Client: The target is the terminase small subunit from Pseudomonadota: MTTLQKKAKGARPSYFQDPAVDKILAITLALAGEVAVLRDRLDTVERLAADGKPISPTAVDAFQATPDIRATRDQWRDGFLDVVLRAVHQEMEELERKAEQSPYEEAISAVEAA

The starting minibinder is: NRRRRRRFQILIKQLIFLIMILKLIKKVKKLLKKKKKKEKKLKKLKEEKEDYEEVEEEIEELGNEIRKLLKQMKFFYKMLKFIFRDAFNQ

No binder here has been made or tested; the structures and binding effects are all predictions.

Does the mutant with R7K, Y77W and L80M stick better to the target?

Consultant: No, predicted binding stays roughly where it was. On the binder's first helix, K7 forms a salt bridge with target E34, where arginine only brushed V37. On the second, W77 keeps tyrosine's contacts with target L85, H89 and M92 but loses its hydrogen bond to D82, while M80 meets target L85 as leucine did. Gains and losses may cancel, and the starting design stays.

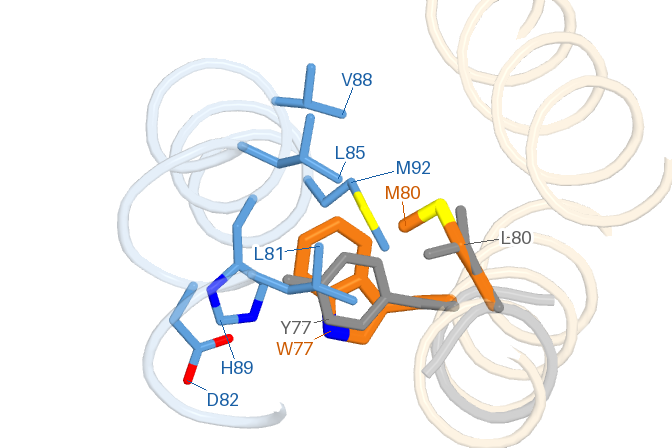
Y77W and L80M near target D82, L85, H89 and M92, with old side chains gray, new ones orange and target residues blue. These views use one predicted model apiece and draw its polar contacts as dashes; only those that persist from model to model count as bonds in the text.

Client: How does K23M with K81E stack up against the starting design?

Consultant: Behind it in predicted binding, so both are dropped. Binder position 23 trades target F16 for its neighbor Y15. On the second helix, K81 had a salt bridge with target D82, and E81 puts a negative charge beside that acid. Repulsion is the likelier cause, though the changes come together.

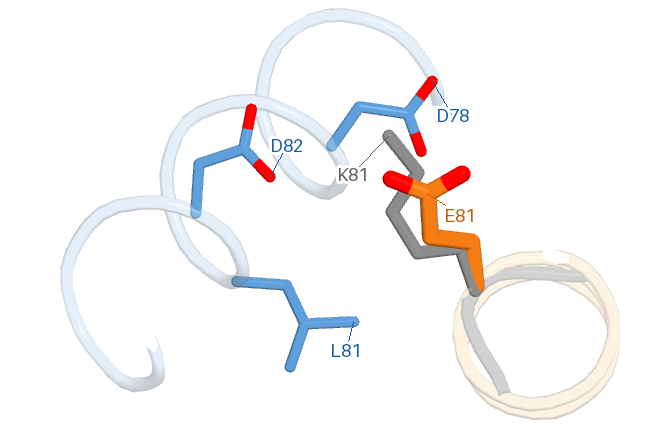
K81E beside target D78, L81 and D82.

Client: Do K26E and F88M weaken or strengthen binding?

Consultant: Neither; computed binding is steady, and the pair is not kept. Binder E26 gives up lysine's contact with target F16. Near the end of the second helix, M88 lies against target A36, V37 and R77 as phenylalanine did, suggesting that this patch does not require a ring.

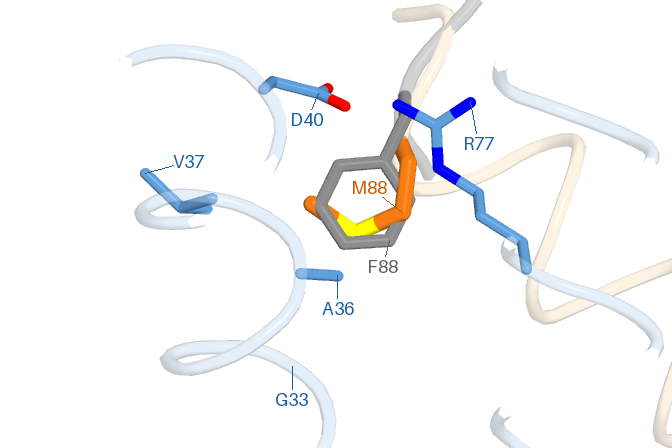
F88M with target A36, V37 and R77.

Client: Do I19Y, K43M and M73A compromise recognition of the target?

Consultant: No, recognition is predicted to improve, and this becomes the best design so far. On the first helix, I19 only grazed target F16, D22 and L25. Y19 settles against target P13, Y15, F16 and L25 and hydrogen bonds to D22. Binder M43 gains a faint touch on target P103, while A73 loses most of methionine's contact with target M92. Tyrosine plausibly drives the gain, its ring suiting the nonpolar loop residues and its hydroxyl the acid, but no mutant isolates it. All three carry forward.

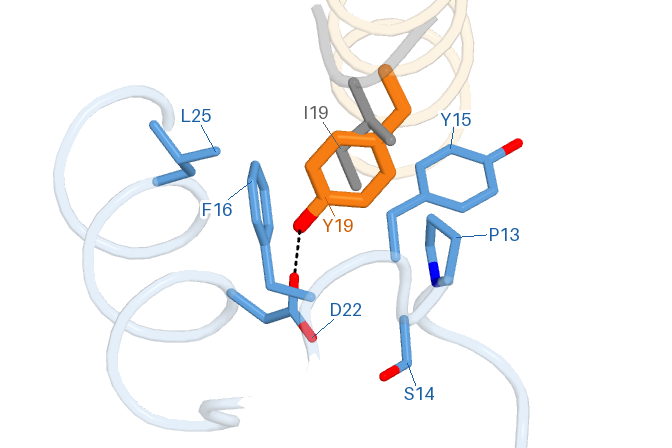
I19Y among target P13, Y15, F16, D22 and L25.

Client: Do K35R and K74R make that design hold on better?

Consultant: No, its expected binding hardly moves, and neither is adopted. Binder R35 keeps lysine's hydrogen bond to the target's A99 backbone and adds one to K98, which binder K36 loses. Binder R74 retains the salt bridge to target E96 and also reaches M92. Arginine seems largely to repeat lysine's job.

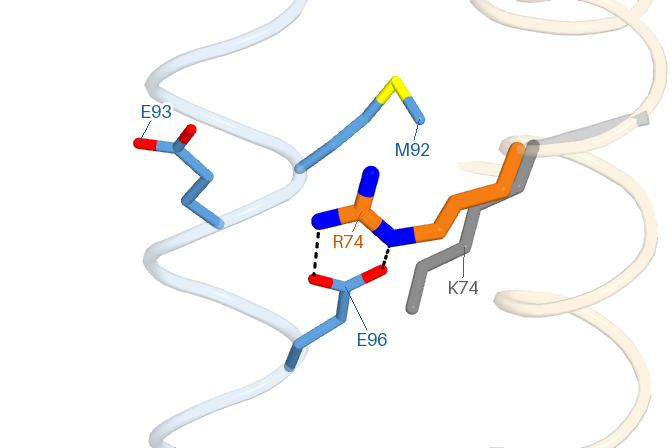
K74R near target M92, E93 and E96.

Client: How does the mutant with I25M, N64E and K74R compare with the best design so far?

Consultant: Roughly level in the predictions, so it is set aside. Midway along the first helix, M25 adds target L95 to isoleucine's contacts with E91 and M92. Binder position 64 stays off the interface, and R74 adds contacts with target H89 and M92. Losses around target K98 and A99 may offset these gains.

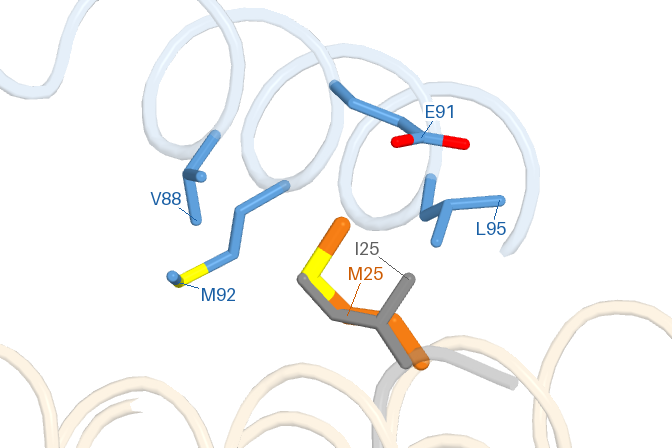
I25M with target V88, E91, M92 and L95.

Client: Do L11I, K36R and F84L strengthen binding or weaken it?

Consultant: They weaken predicted binding severely and are discarded. On the second helix, F84 spanned target A32, G33, A36, R77 and L81, whereas the smaller L84 reaches only L29 and L81. On the first, L11 rested on target L29 and A30, but I11 merely skims A26. Binder R36 preserves the salt bridge to target E106. Lost hydrophobic packing is the probable cause, though I cannot divide the blame between positions 11 and 84.

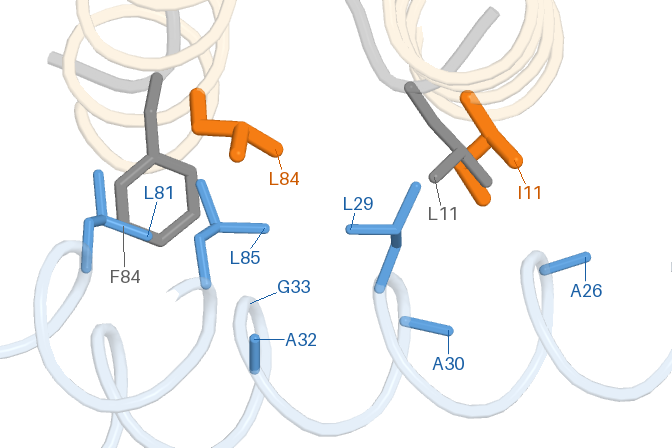
F84L and L11I with target A26, L29, A30, A32, G33 and L81.

Client: Does recognition suffer with R67K and N89H?

Consultant: No, modelled recognition is unaffected, and the best design so far stands. Both sit on the second helix. K67 loses arginine's salt bridge to target E100, and H89 exchanges asparagine's hydrogen bond to target D74 for glancing contact with R70 and D74. These polar links appear dispensable.

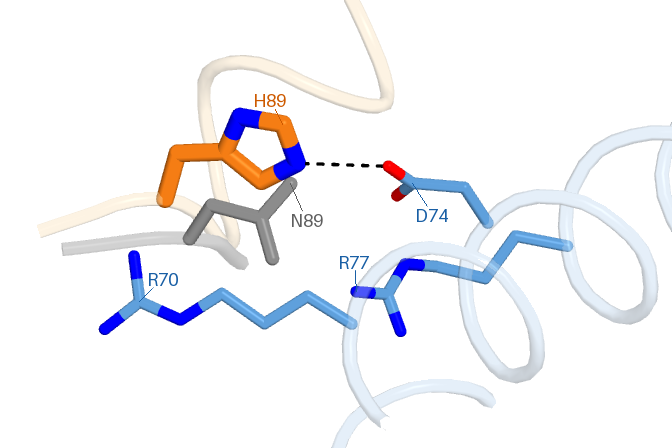
N89H near target R70, D74 and R77.

Client: Where does L32Y with R67S stand against the best design so far?

Consultant: Behind it, by prediction, so neither stays. On the first helix, L32 lay against target K98 and A99; Y32 keeps K98 and hydrogen bonds to E106 but leaves A99. Binder S67 loses the bridge to target E100. Since the R67K mutant lost that too without evident cost, I suspect the bulkier tyrosine, although serine could have its own effect.

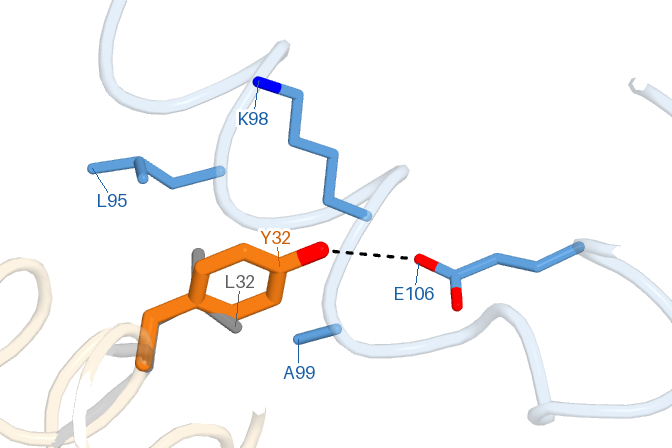
L32Y with target L95, K98, A99 and E106.

Client: Is binding weaker or stronger with F8Y and K36I?

Consultant: Neither; it is expected to hold steady, and the changes are left out. Binder Y8 just reaches target R12, where phenylalanine had no lasting contact. Farther along the first helix, I36 loses lysine's salt bridge to target E106 and its hydrogen bonds to the K98 and Q101 backbone. That network apparently contributes little, perhaps because water competes for such polar groups.

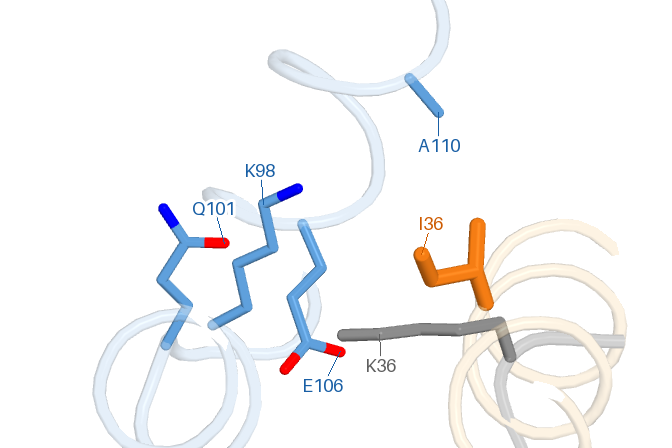
K36I near target K98, Q101 and E106.

Client: Do A73R and R85W compromise recognition?

Consultant: Yes, predicted recognition is badly compromised, and both are rejected. On the second helix, R73 makes fuller contact with target M92 than alanine and bridges to E96, but binder Y77 loses its own contact with that methionine. Binder W85 hydrogen bonds to target D74 yet forfeits arginine's salt bridge to D78. Crowding at 73 or lost charge pairing at 85 could be responsible; this mutant cannot separate them.

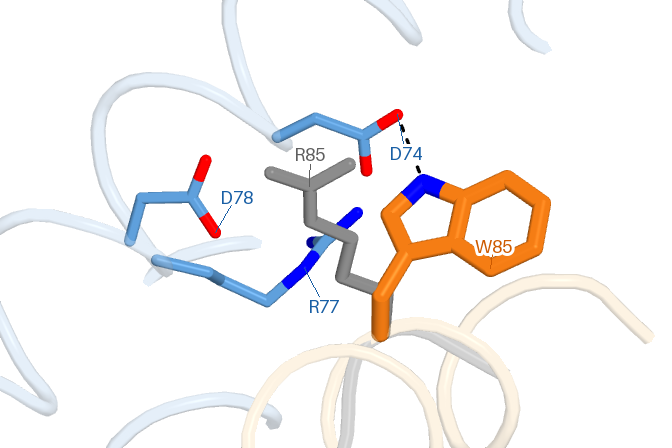
R85W beside target D74, R77 and D78.

Client: Would F8P, K36L and K81L make the binder stick better?

Consultant: No, they make computed binding worse and are not retained. Binder position 8 stays clear of the target, though proline can disturb a helix. L36 sheds lysine's polar contacts, a loss tolerated in the K36I mutant. Binder L81 still meets target L81 but cannot pair with D82. Both mutants that remove binder K81 fall behind, which suggests its charge matters.

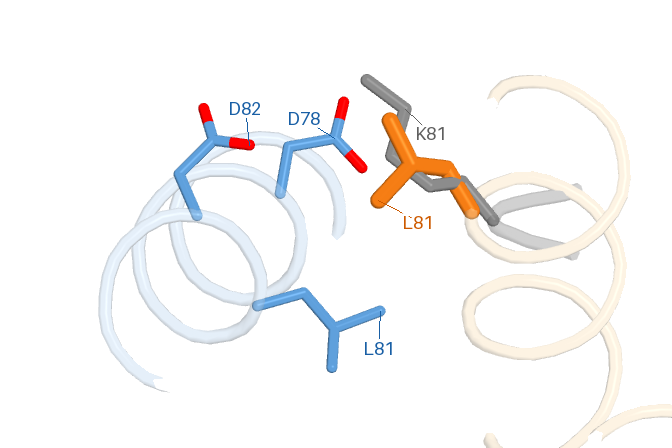
K81L with target D78, L81 and D82.

Client: How does L80I with F88M stack up?

Consultant: Ahead in predicted binding, making it the best design so far, with both changes carried forward. Binder I80 only brushes target L81 and L85, where leucine sat against L85. Binder M88 keeps target A36, V37 and R77 but loses G33. These local contacts do not explain the gain. Elsewhere, binder Y19, L22 and I25 pick up target S14, Y15 and L95 respectively, so the binder may seat a little differently. F88M was level alongside K26E earlier, and neither change can take sole credit.

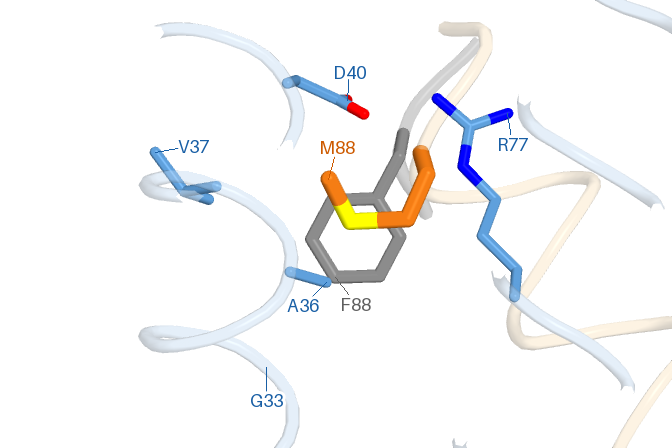
F88M among target G33, A36, V37, D40 and R77.

Client: Do K35R, E47K and K68A weaken or strengthen that design's binding?

Consultant: Neither, according to the predictions, so none is kept. Binder positions 47 and 68 do not engage the target before or after. R35 adds a hydrogen bond to the target's K98 backbone, while binder K36 loses its bonds to K98 and Q101, which looks like an exchange between neighbors.

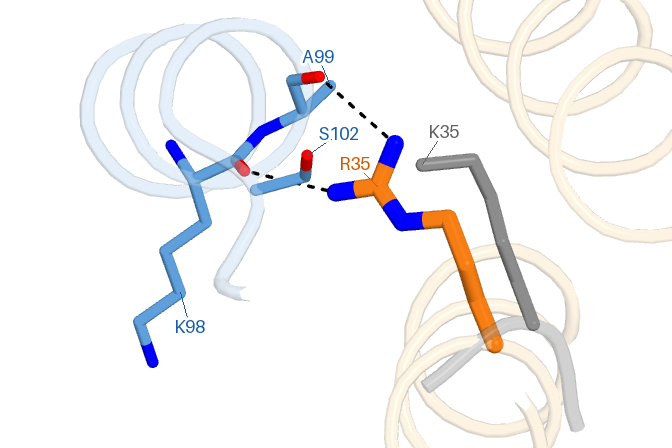
K35R near target K98, A99 and S102.

Client: Is recognition compromised by K35R and E47K together with I83N?

Consultant: No, it is predicted to be unaffected, and the design stays as it is. On the second helix, neither I83 nor N83 holds a contact with the target, and position 47 remains uninvolved. Binder R35 again gains the target's K98 backbone as K36 lets go.

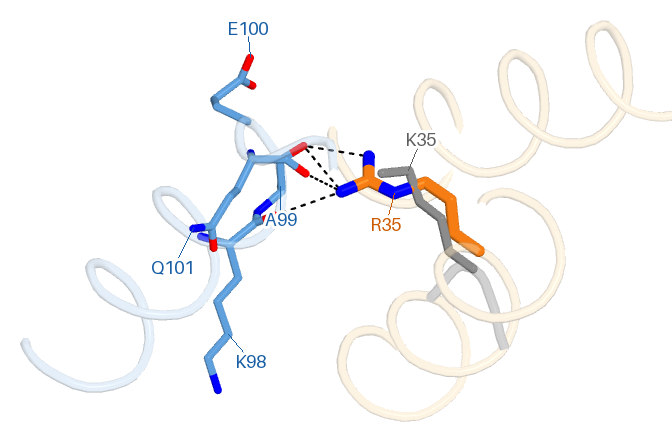
K35R with target K98, A99, E100 and Q101.

Client: Does K35R paired with K41E give a better grip?

Consultant: No, modelled binding stays about the same, and the pair is passed over. Position 41 on the first helix has no stable target partner with either charge. Binder R35 lies against target A99 while binder L32 loses that contact, so contacts again seem merely redistributed.

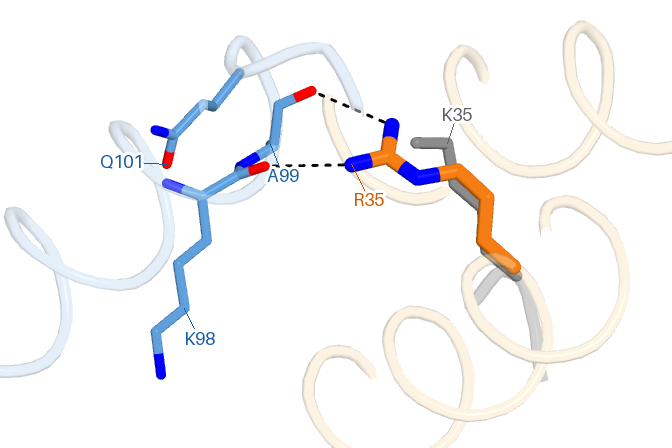
K35R beside target K98, A99 and Q101.

Client: How do K35R and K74R compare when made on the best design so far, now that it carries I80 and M88?

Consultant: Roughly level in expected binding, so neither is taken up. Binder R74 keeps target E96 and adds M92, while R35 gains contacts around target K98 and A99 as binder L32 and K36 lose some. The larger cationic groups show no net advantage.

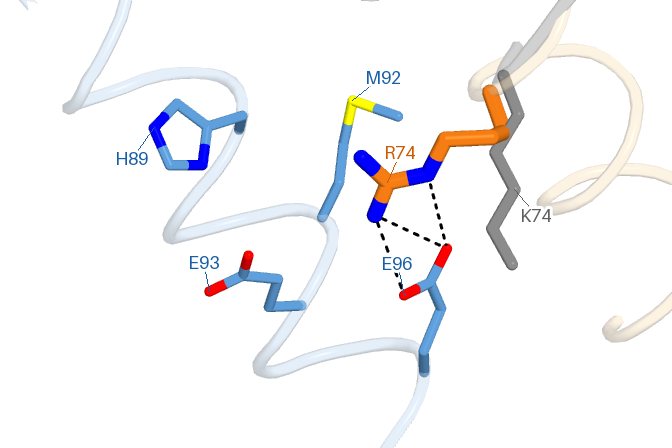
K74R among target H89, M92, E93 and E96.

Client: Which design is best overall?

Consultant: The one carrying I19Y, K43M, M73A, L80I and F88M. It is predicted to bind far better than the start, and its modelled interface is confident.

Its sequence is: NRRRRRRFQILIKQLIFLYMILKLIKKVKKLLKKKKKKEKKLMKLKEEKEDYEEVEEEIEELGNEIRKLLKQAKFFYKMIKFIFRDAMNQ

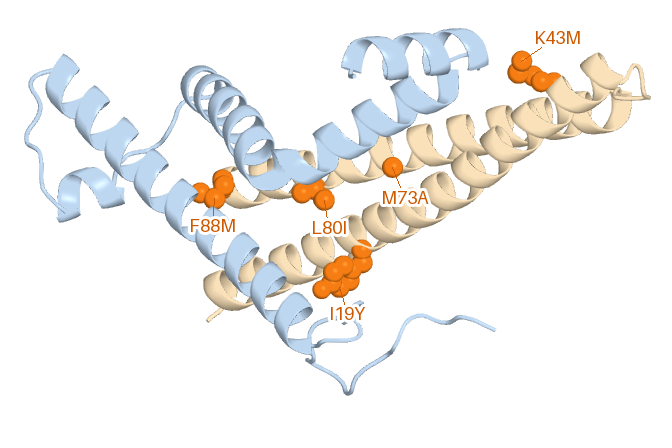
The whole final complex, with the target pale blue, the binder pale orange and side chains that differ from the start as orange spheres.

Client: What does this target want from a binder?

Consultant: The predictions favor a long hydrophobic face across both binder helices, supported by well-placed positive charges. Every mutant combines changes, so individual preferences are inferences.

On the first helix, they favor tyrosine at 19, with its ring against the target's P13 to Y15 loop and a hydrogen bond to D22. Leucines at 11 and 15 cover the area around target L29, I25 meets target M92 and L95, and leucine at 32 fits against target K98 and A99.

On the second helix, they favor phenylalanine at 84, spanning the target surface from A32 and A36 to R77 and L81, and an aromatic residue at 77 against target L85, H89 and M92. Isoleucine at 80 with methionine at 88 does well as a pair. Positive side chains at 81 and 85 complement target D82 and D78, and alanine suffices at 73.

The predictions argue against removing the charge at binder position 81, and against the combinations containing F84L with L11I, A73R with R85W, or L32Y with R67S. They offer little reward for swapping lysine to arginine at 35 or 74, or for altering charges away from the interface.